Researcher: The target is 5-methylcytosine-specific restriction enzyme A.

Target sequence: MDEPGRTEAREFYEGRPLSVQTTRYERDPNARGASLAQHGYSCAACGFNFGAVYGPVAEHYIQVHHLNPVSSHGAAVAINPITDMRPLCANCHAVAHFKNPPYTVEEIIYFIHKEQTS

Starting binder: SEEEKVRLYGSLLVRRIHEDPGAAQMTDAELERFFVENGMSPKDAREFVPFAQEIIRRMFPHLR

Predicted complex (target, then binder):
Amino acid sequence: MDEPGRTEAREFYEGRPLSVQTTRYERDPNARGASLAQHGYSCAACGFNFGAVYGPVAEHYIQVHHLNPVSSHGAAVAINPITDMRPLCANCHAVAHFKNPPYTVEEIIYFIHKEQTS
Amino acid sequence: SEEEKVRLYGSLLVRRIHEDPGAAQMTDAELERFFVENGMSPKDAREFVPFAQEIIRRMFPHLR
Repeated sequence: MDEPGRTEAREFYEGRPLSVQTTRYERDPNARGASLAQHGYSCAACGFNFGAVYGPVAEHYIQVHHLNPVSSHGAAVAINPITDMRPLCANCHAVAHFKNPPYTVEEIIYFIHKEQTS
Repeated sequence: SEEEKVRLYGSLLVRRIHEDPGAAQMTDAELERFFVENGMSPKDAREFVPFAQEIIRRMFPHLR
């Protein structure tokens, strides 16, 4: 009769997650900066702009998303920030990673477009 | 599938514009022709054009 609470309750973490800046894509500030200078701070999938919504405190915040996985190129391969990266808001970035390999920016645009026209 | 079509032809359009920025100015008729030439049926290409324009607007706003 005494079945222990199995495995579903074992993974409580008291600490905070480590900084989001531990992702290796954020370790290349020149590429990120060049991409944002070209593409701006509006989400390439949905158009969300943190500065437009939250004001100056957030005006330079957005994640950049690689259109192709960086790991297939190795660390020494040059990244073209114009063609290889796009800004994504937090919501679209999360959706991109609902699967592996991630959805492309075009696929996320499609999901949004389909809902707006249905 | 529809998602495979979006990935294939969306990526094809994006690559074409990276190679030739003037392609961001393609009209609906030119986009339809582009997709048909690359393997879409005429019906599918016509249906894809509004989404193709959205890709261009979202991913290449500085070219329009």

Modeller: All structures and binding effects here are computed predictions, not measurements.

Researcher: What happens with V to N at position 6 and S to Y at position 11, both in the binder's first helix? V6 rests against the target's E107 and Y110, while S11 only grazes its E106.

Modeller: The pair brings a large predicted loss. The variant has no reliable placement on the target, so its contacts are unknown. Asparagine may suit the aromatic face of Y110 poorly, or tyrosine may crowd the interface, but the effects cannot be separated.

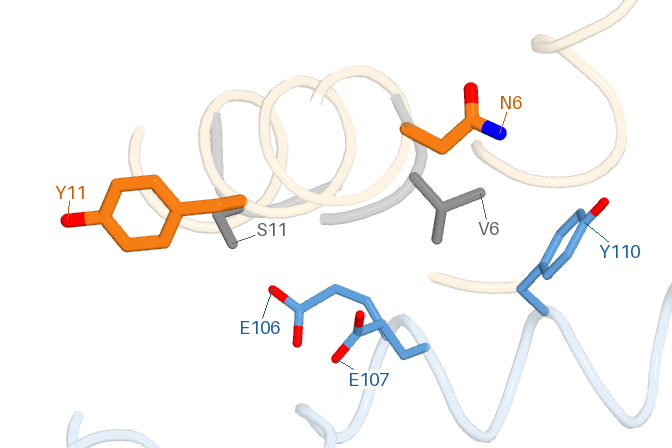
V to N at position 6 and S to Y at position 11, overlaid on the earlier pose near E106, E107 and Y110, with old side chains gray, new ones orange and target residues blue. These views use one predicted model apiece and draw its polar contacts as dashes; the text counts only contacts that most of the models share.

Researcher: In the binder's fourth helix, E54 lies against the target's I109. What about E to D at position 54?

Modeller: The modelled interaction is essentially unchanged, so the starting design stays. The shorter aspartate leaves I109 and hydrogen-bonds to the target's H113. The binder's R58 gains hydrogen bonds while its M59 loses one, and these exchanges may cancel out.

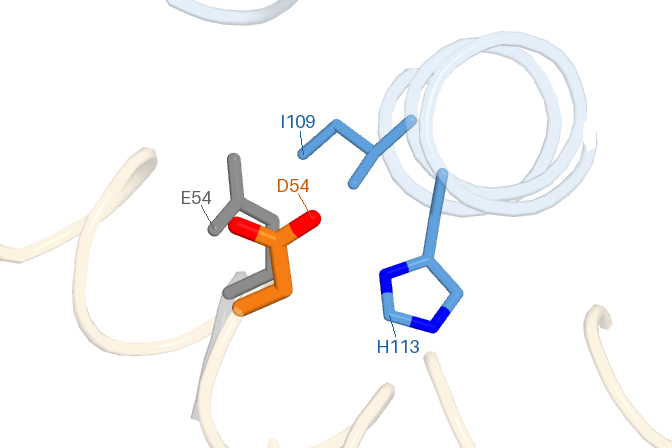
E to D at position 54, with the target's I109 and H113.

Researcher: F51, in the same helix, sits against the target's I109, Y110 and H113. How does F to L at position 51 fare?

Modeller: It is predicted to improve binding and becomes the running best. Leucine keeps those partners, while the binder's V6 now reaches the target's E106 and its I55 reaches I109. A smaller nonpolar side chain probably lets both helices settle closer to the target.

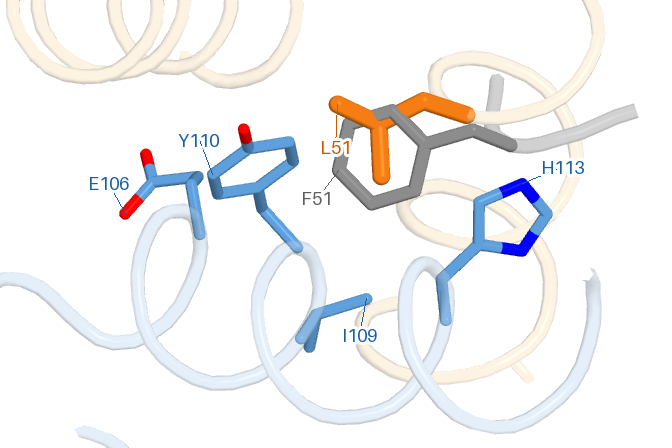
F to L at position 51, with the target's E106, I109, Y110 and H113.

Researcher: And S to G at position 11, where serine just brushes the target's E106?

Modeller: The modelled interaction gets much weaker. Glycine still only skims E106, and the binder's R58 shifts its hydrogen bond from the backbone of the target's C46 to that of A45. Such small changes explain little. Glycine's flexibility may destabilize the first helix.

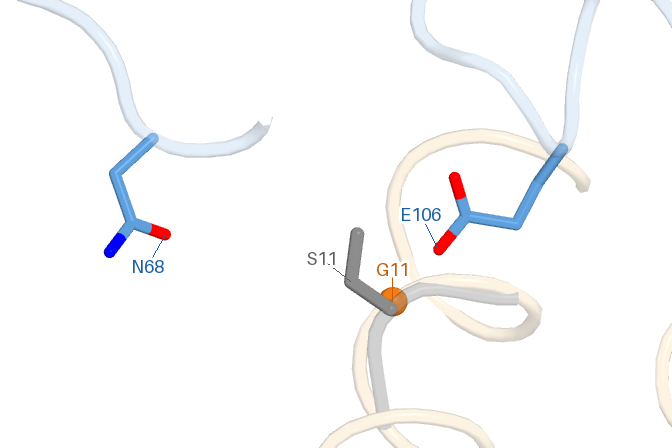
S to G at position 11, with the target's N68 and E106.

Researcher: Take S to V at position 11 with L to H at position 51. Serine is at the fringe of the target's E106, and leucine touches its I109, Y110 and H113.

Modeller: That variant is far inferior by the score, and its position on the target is uncertain. Histidine puts a polar ring on a largely nonpolar patch, and branched valine is a mediocre helix former. Either could be responsible.

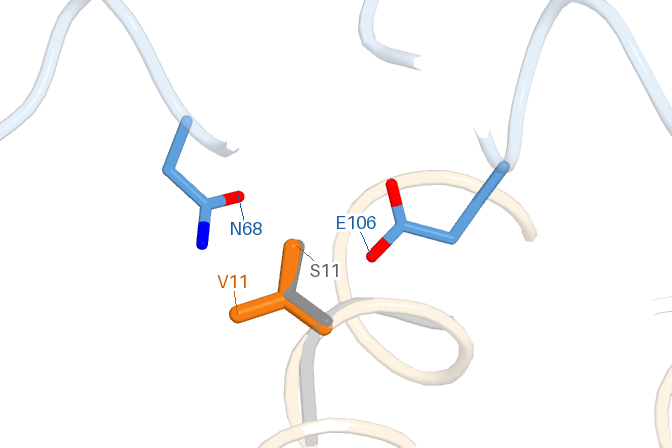
S to V at position 11, overlaid on the earlier pose beside the target's N68 and E106.

Researcher: The binder's G10 also makes only glancing contact with the target's E106. What does G to Q at position 10 do?

Modeller: It is predicted to impair binding severely, and no dependable bound arrangement emerges. Glutamine normally suits a helix better than glycine, so the likelier problem is space: the first helix may pass too close to the target here to fit a long side chain.

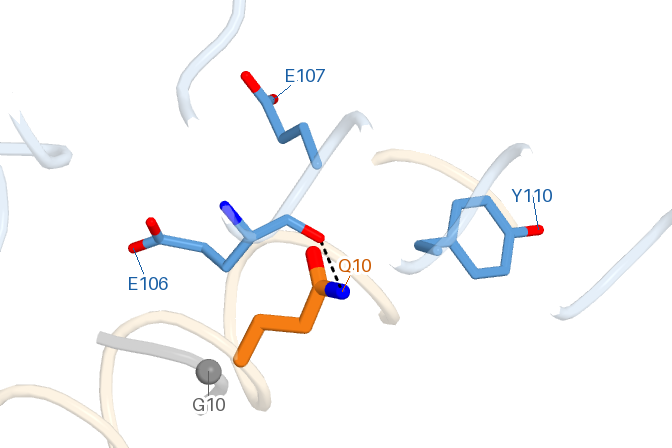
G to Q at position 10, with the target's E106, E107 and Y110.

Researcher: What about E to R at position 2? That glutamate leans on the target's Y110.

Modeller: The result is a predicted loss. Arginine still touches Y110, but the binder's V6 loses the target's E106, and its R58 loses the hydrogen bond to the C46 backbone. The start of a helix generally favors negative charge, so the reversal may unsettle this end of the binder.

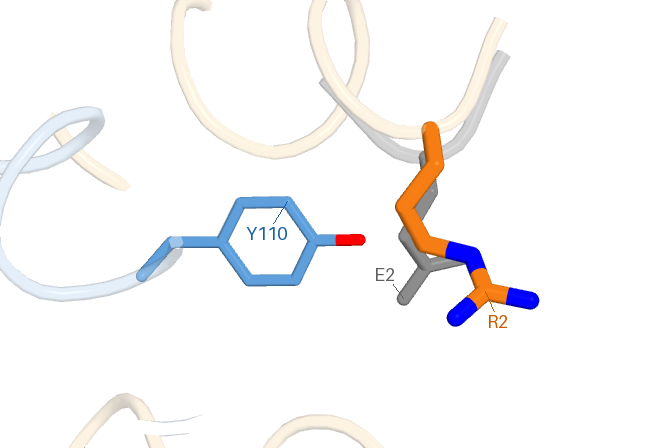
E to R at position 2, with the target's Y110.

Researcher: H18, late in the first helix, contacts the target's T83 and hydrogen-bonds to its R86. How does H to D at position 18 compare?

Modeller: The modelled interaction gets stronger, and D18 joins L51 in the running best. Aspartate keeps T83 but gives up the hydrogen bond, while the binder's H62 gains contact with the target's Q38. Negative charge near the positive R86 may help, although no salt bridge appears.

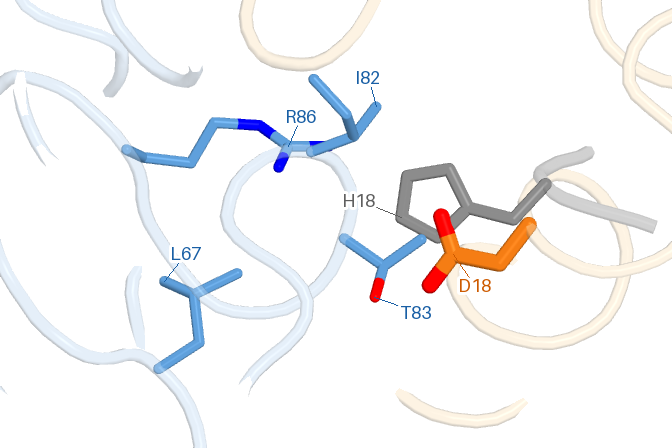
H to D at position 18, with the target's L67, I82, T83 and R86.

Researcher: With D18 in place, what about L to F at position 51? Leucine currently meets the target's I109, Y110 and H113.

Modeller: Restoring phenylalanine gives a large predicted loss. The ring reaches the same residues, but the binder's E54 comes off I109, and its R7 loses both the target's T104 and a hydrogen bond to the P102 backbone. The extra bulk seems to prop the binder away from the surface.

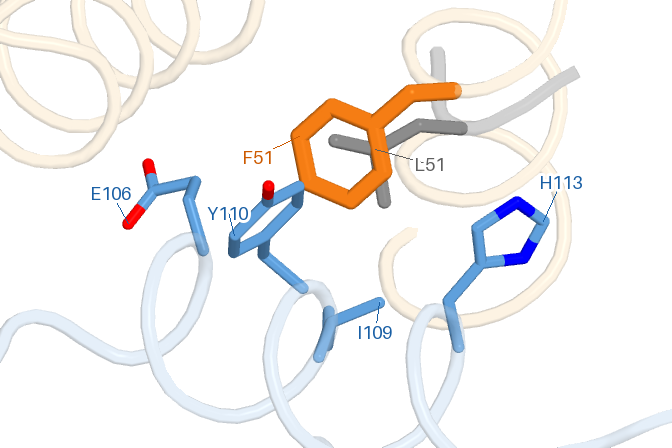
L to F at position 51, with the target's E106, I109, Y110 and H113.

Researcher: Consider L to Q at position 51 with I to Y at position 55. L51 covers the target's I109, Y110 and H113, and I55, a helical turn along, touches E106 and I109.

Modeller: Together they are predicted to impair binding greatly. Glutamine retains only a faint contact with Y110. Tyrosine keeps E106 and I109, but the binder's M59 loses I109. Thinner nonpolar packing is a plausible cause, though the pair does not reveal each mutation's share.

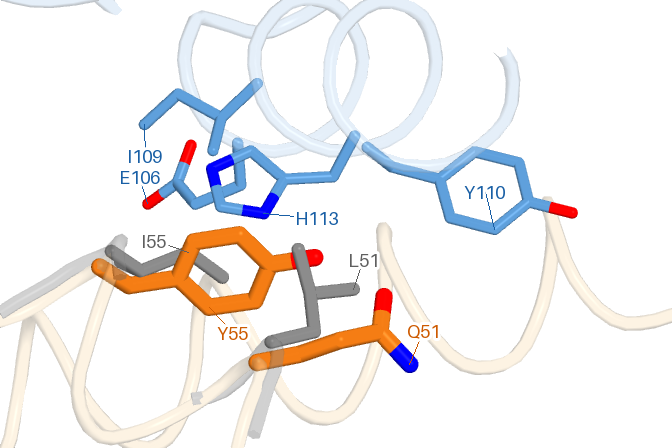
L to Q at position 51 and I to Y at position 55, with the target's E106, I109, Y110 and H113.

Researcher: The binder's E3 touches the target's F111 and sits near the like charge of its E107. What comes of E to L at position 3?

Modeller: By the score it is about level with the running best, so it is not kept. Leucine removes the like-charge pairing and lies against E107, Y110 and F111. That looks favorable, but the binder's R7 loses the target's T104, which may offset it.

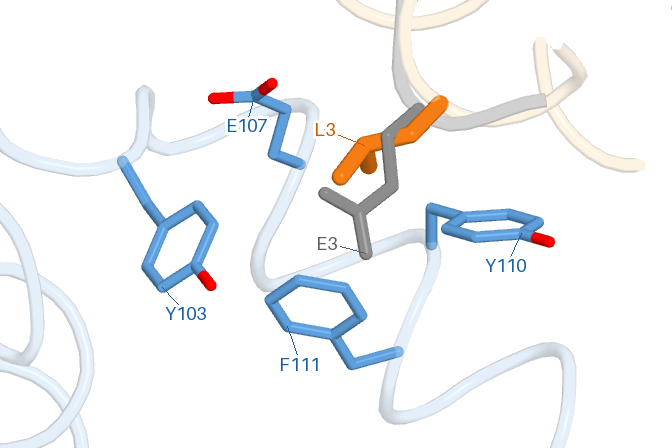
E to L at position 3, with the target's Y103, E107, Y110 and F111.

Researcher: And L to Y at position 51, replacing the leucine that nestles against the target's I109, Y110 and H113?

Modeller: The modelled interaction weakens sharply. Tyrosine keeps Y110 and H113 but misses I109. The binder's E2 gains a hydrogen bond to Y110, while its R7 loses the target's T104. As with phenylalanine, an aromatic ring appears to fit here less well than leucine.

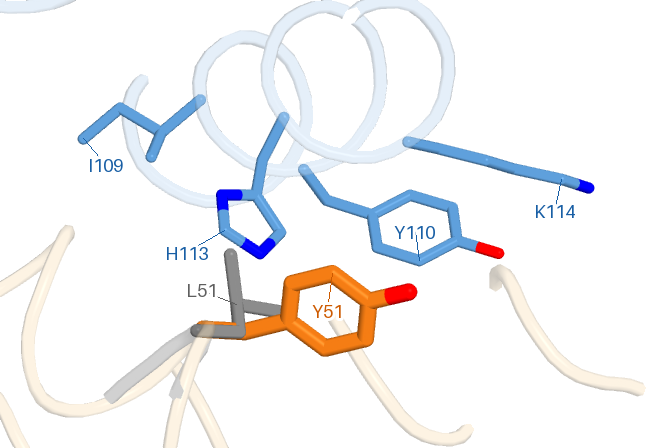
L to Y at position 51, with the target's I109, Y110, H113 and K114.

Researcher: What if E to L at position 3 is paired with V to R at position 14? E3 lies by the target's F111 and E107, and V14 rests on its E106.

Modeller: This is a predicted gain, and both mutations enter the running best. L3 again contacts E107, Y110 and F111. R14 lies along the target's L67 and forms a salt bridge with E106. Since L3 alone made little difference, arginine probably drives the gain by answering that negative charge, though it may depend on having L3 present.

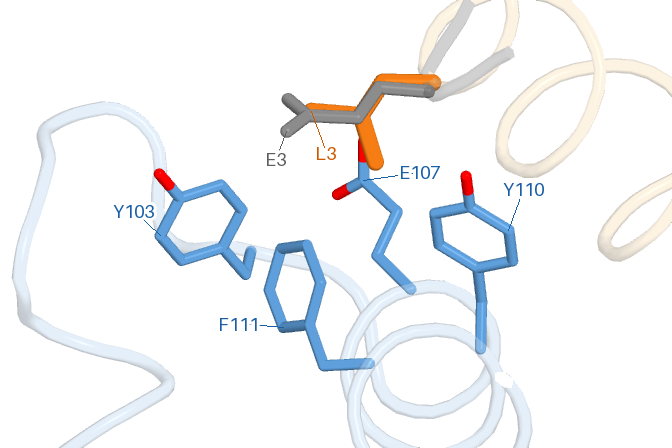
E to L at position 3, with the target's Y103, E107, Y110 and F111.

Researcher: How about S to K at position 11, where serine has only marginal contact with the target's E106?

Modeller: Predicted binding hardly moves, and serine stays. Lysine skirts the target's N68 and E106 without forming a salt bridge. The position evidently has room for a long, flexible side chain, which fits the idea that glycine's drawback is its effect on the helix.

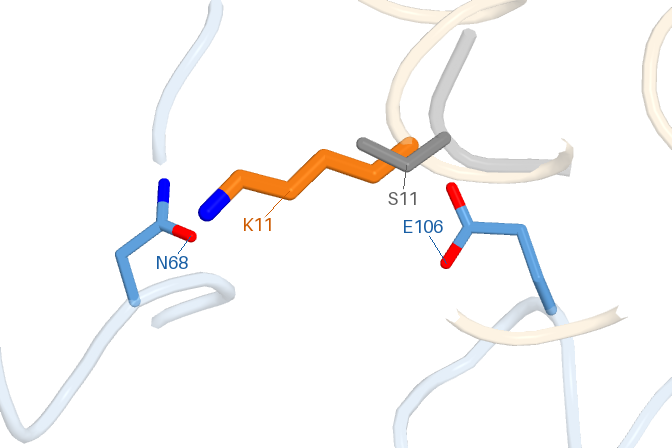
S to K at position 11, with the target's N68 and E106.

Researcher: Take V to M at position 6 with I to Y at position 55. V6 touches the target's E106, E107 and Y110, and I55 its E106 and I109.

Modeller: The combination is inferior by the score. Methionine trades E107 for I109, and tyrosine adds a hydrogen bond to E106. Meanwhile the binder's L51 loses I109 and Y110, and its E54 loses I109. The larger side chains may be displacing their neighbors from the patch they share.

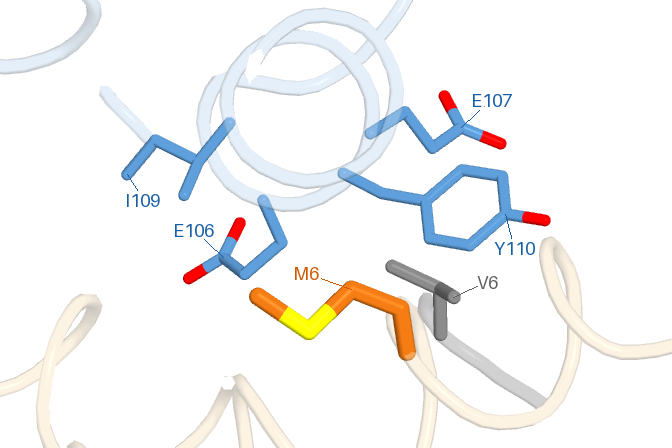
V to M at position 6, with the target's E106, E107, I109 and Y110.

Researcher: What does I to Y at position 55 do alone, given isoleucine's contacts with the target's E106 and I109?

Modeller: It is predicted to impair binding. Tyrosine keeps both partners and hydrogen-bonds to the E106 backbone, but the binder's L3, E54 and M59 lose the target's E107, I109 and E106, respectively. The new bond apparently does not repay the disturbed packing. Tyrosine could therefore account for the loss in the pairing with M6, leaving methionine's own effect unclear.

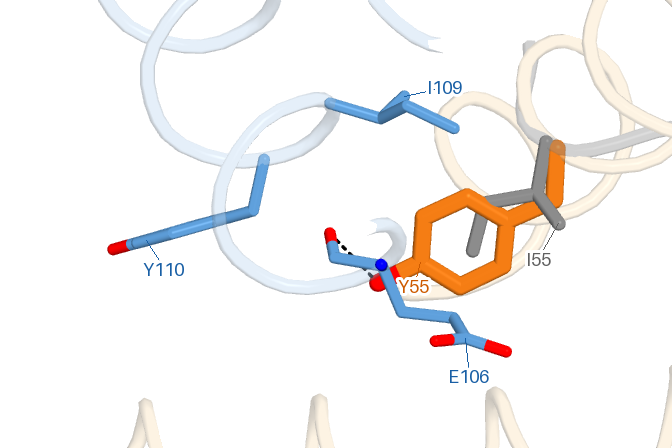
I to Y at position 55, with the target's E106, I109 and Y110.

Researcher: Which design comes out best overall?

Modeller: The one carrying L3, R14, D18 and L51. It is far superior to the start by the score, and its interface is predicted with confidence.

Final binder: SELEKVRLYGSLLRRRIDEDPGAAQMTDAELERFFVENGMSPKDAREFVPLAQEIIRRMFPHLR

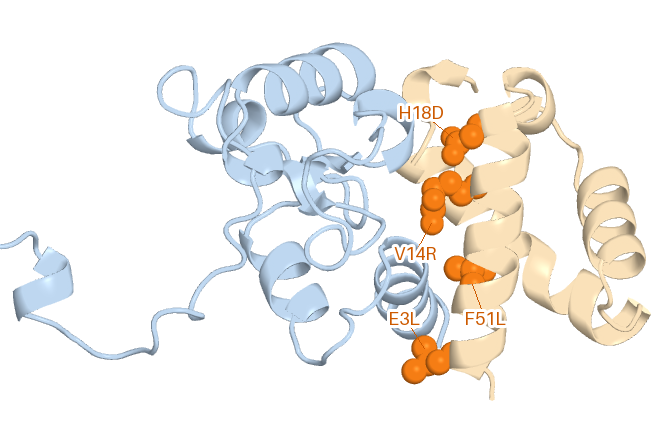
The whole final complex, with the target pale blue, the binder pale orange and side chains that differ from the start as orange spheres.

Researcher: So what does this target want from a binder?

Modeller: The predictions favor close, mostly nonpolar packing against the target helix bearing E106, E107, I109, Y110 and H113. The binder's V6, L51 and I55 supply it, with leucine the best residue tried at 51 and isoleucine preferred over tyrosine at 55. L3 extends the coverage to the target's F111, with little predicted benefit alone. The binder's R7, R58 and M59 also contact the target, at T104 and E107, the C46 backbone, and the surface around L67 and V105, respectively, but no variant probes them.

Around that core, the predictions favor arginine at binder position 14 to pair with the target's E106, aspartate at 18 near its R86, and glutamate over arginine at 2. Position 54 accepts either acid, and 11 accepts serine or lysine. They argue for keeping glycine at 10 and avoiding it at 11, and against aromatic rings at 51 and 55. Polar replacements at 6 and 51 also look risky, though they appear only alongside other mutations.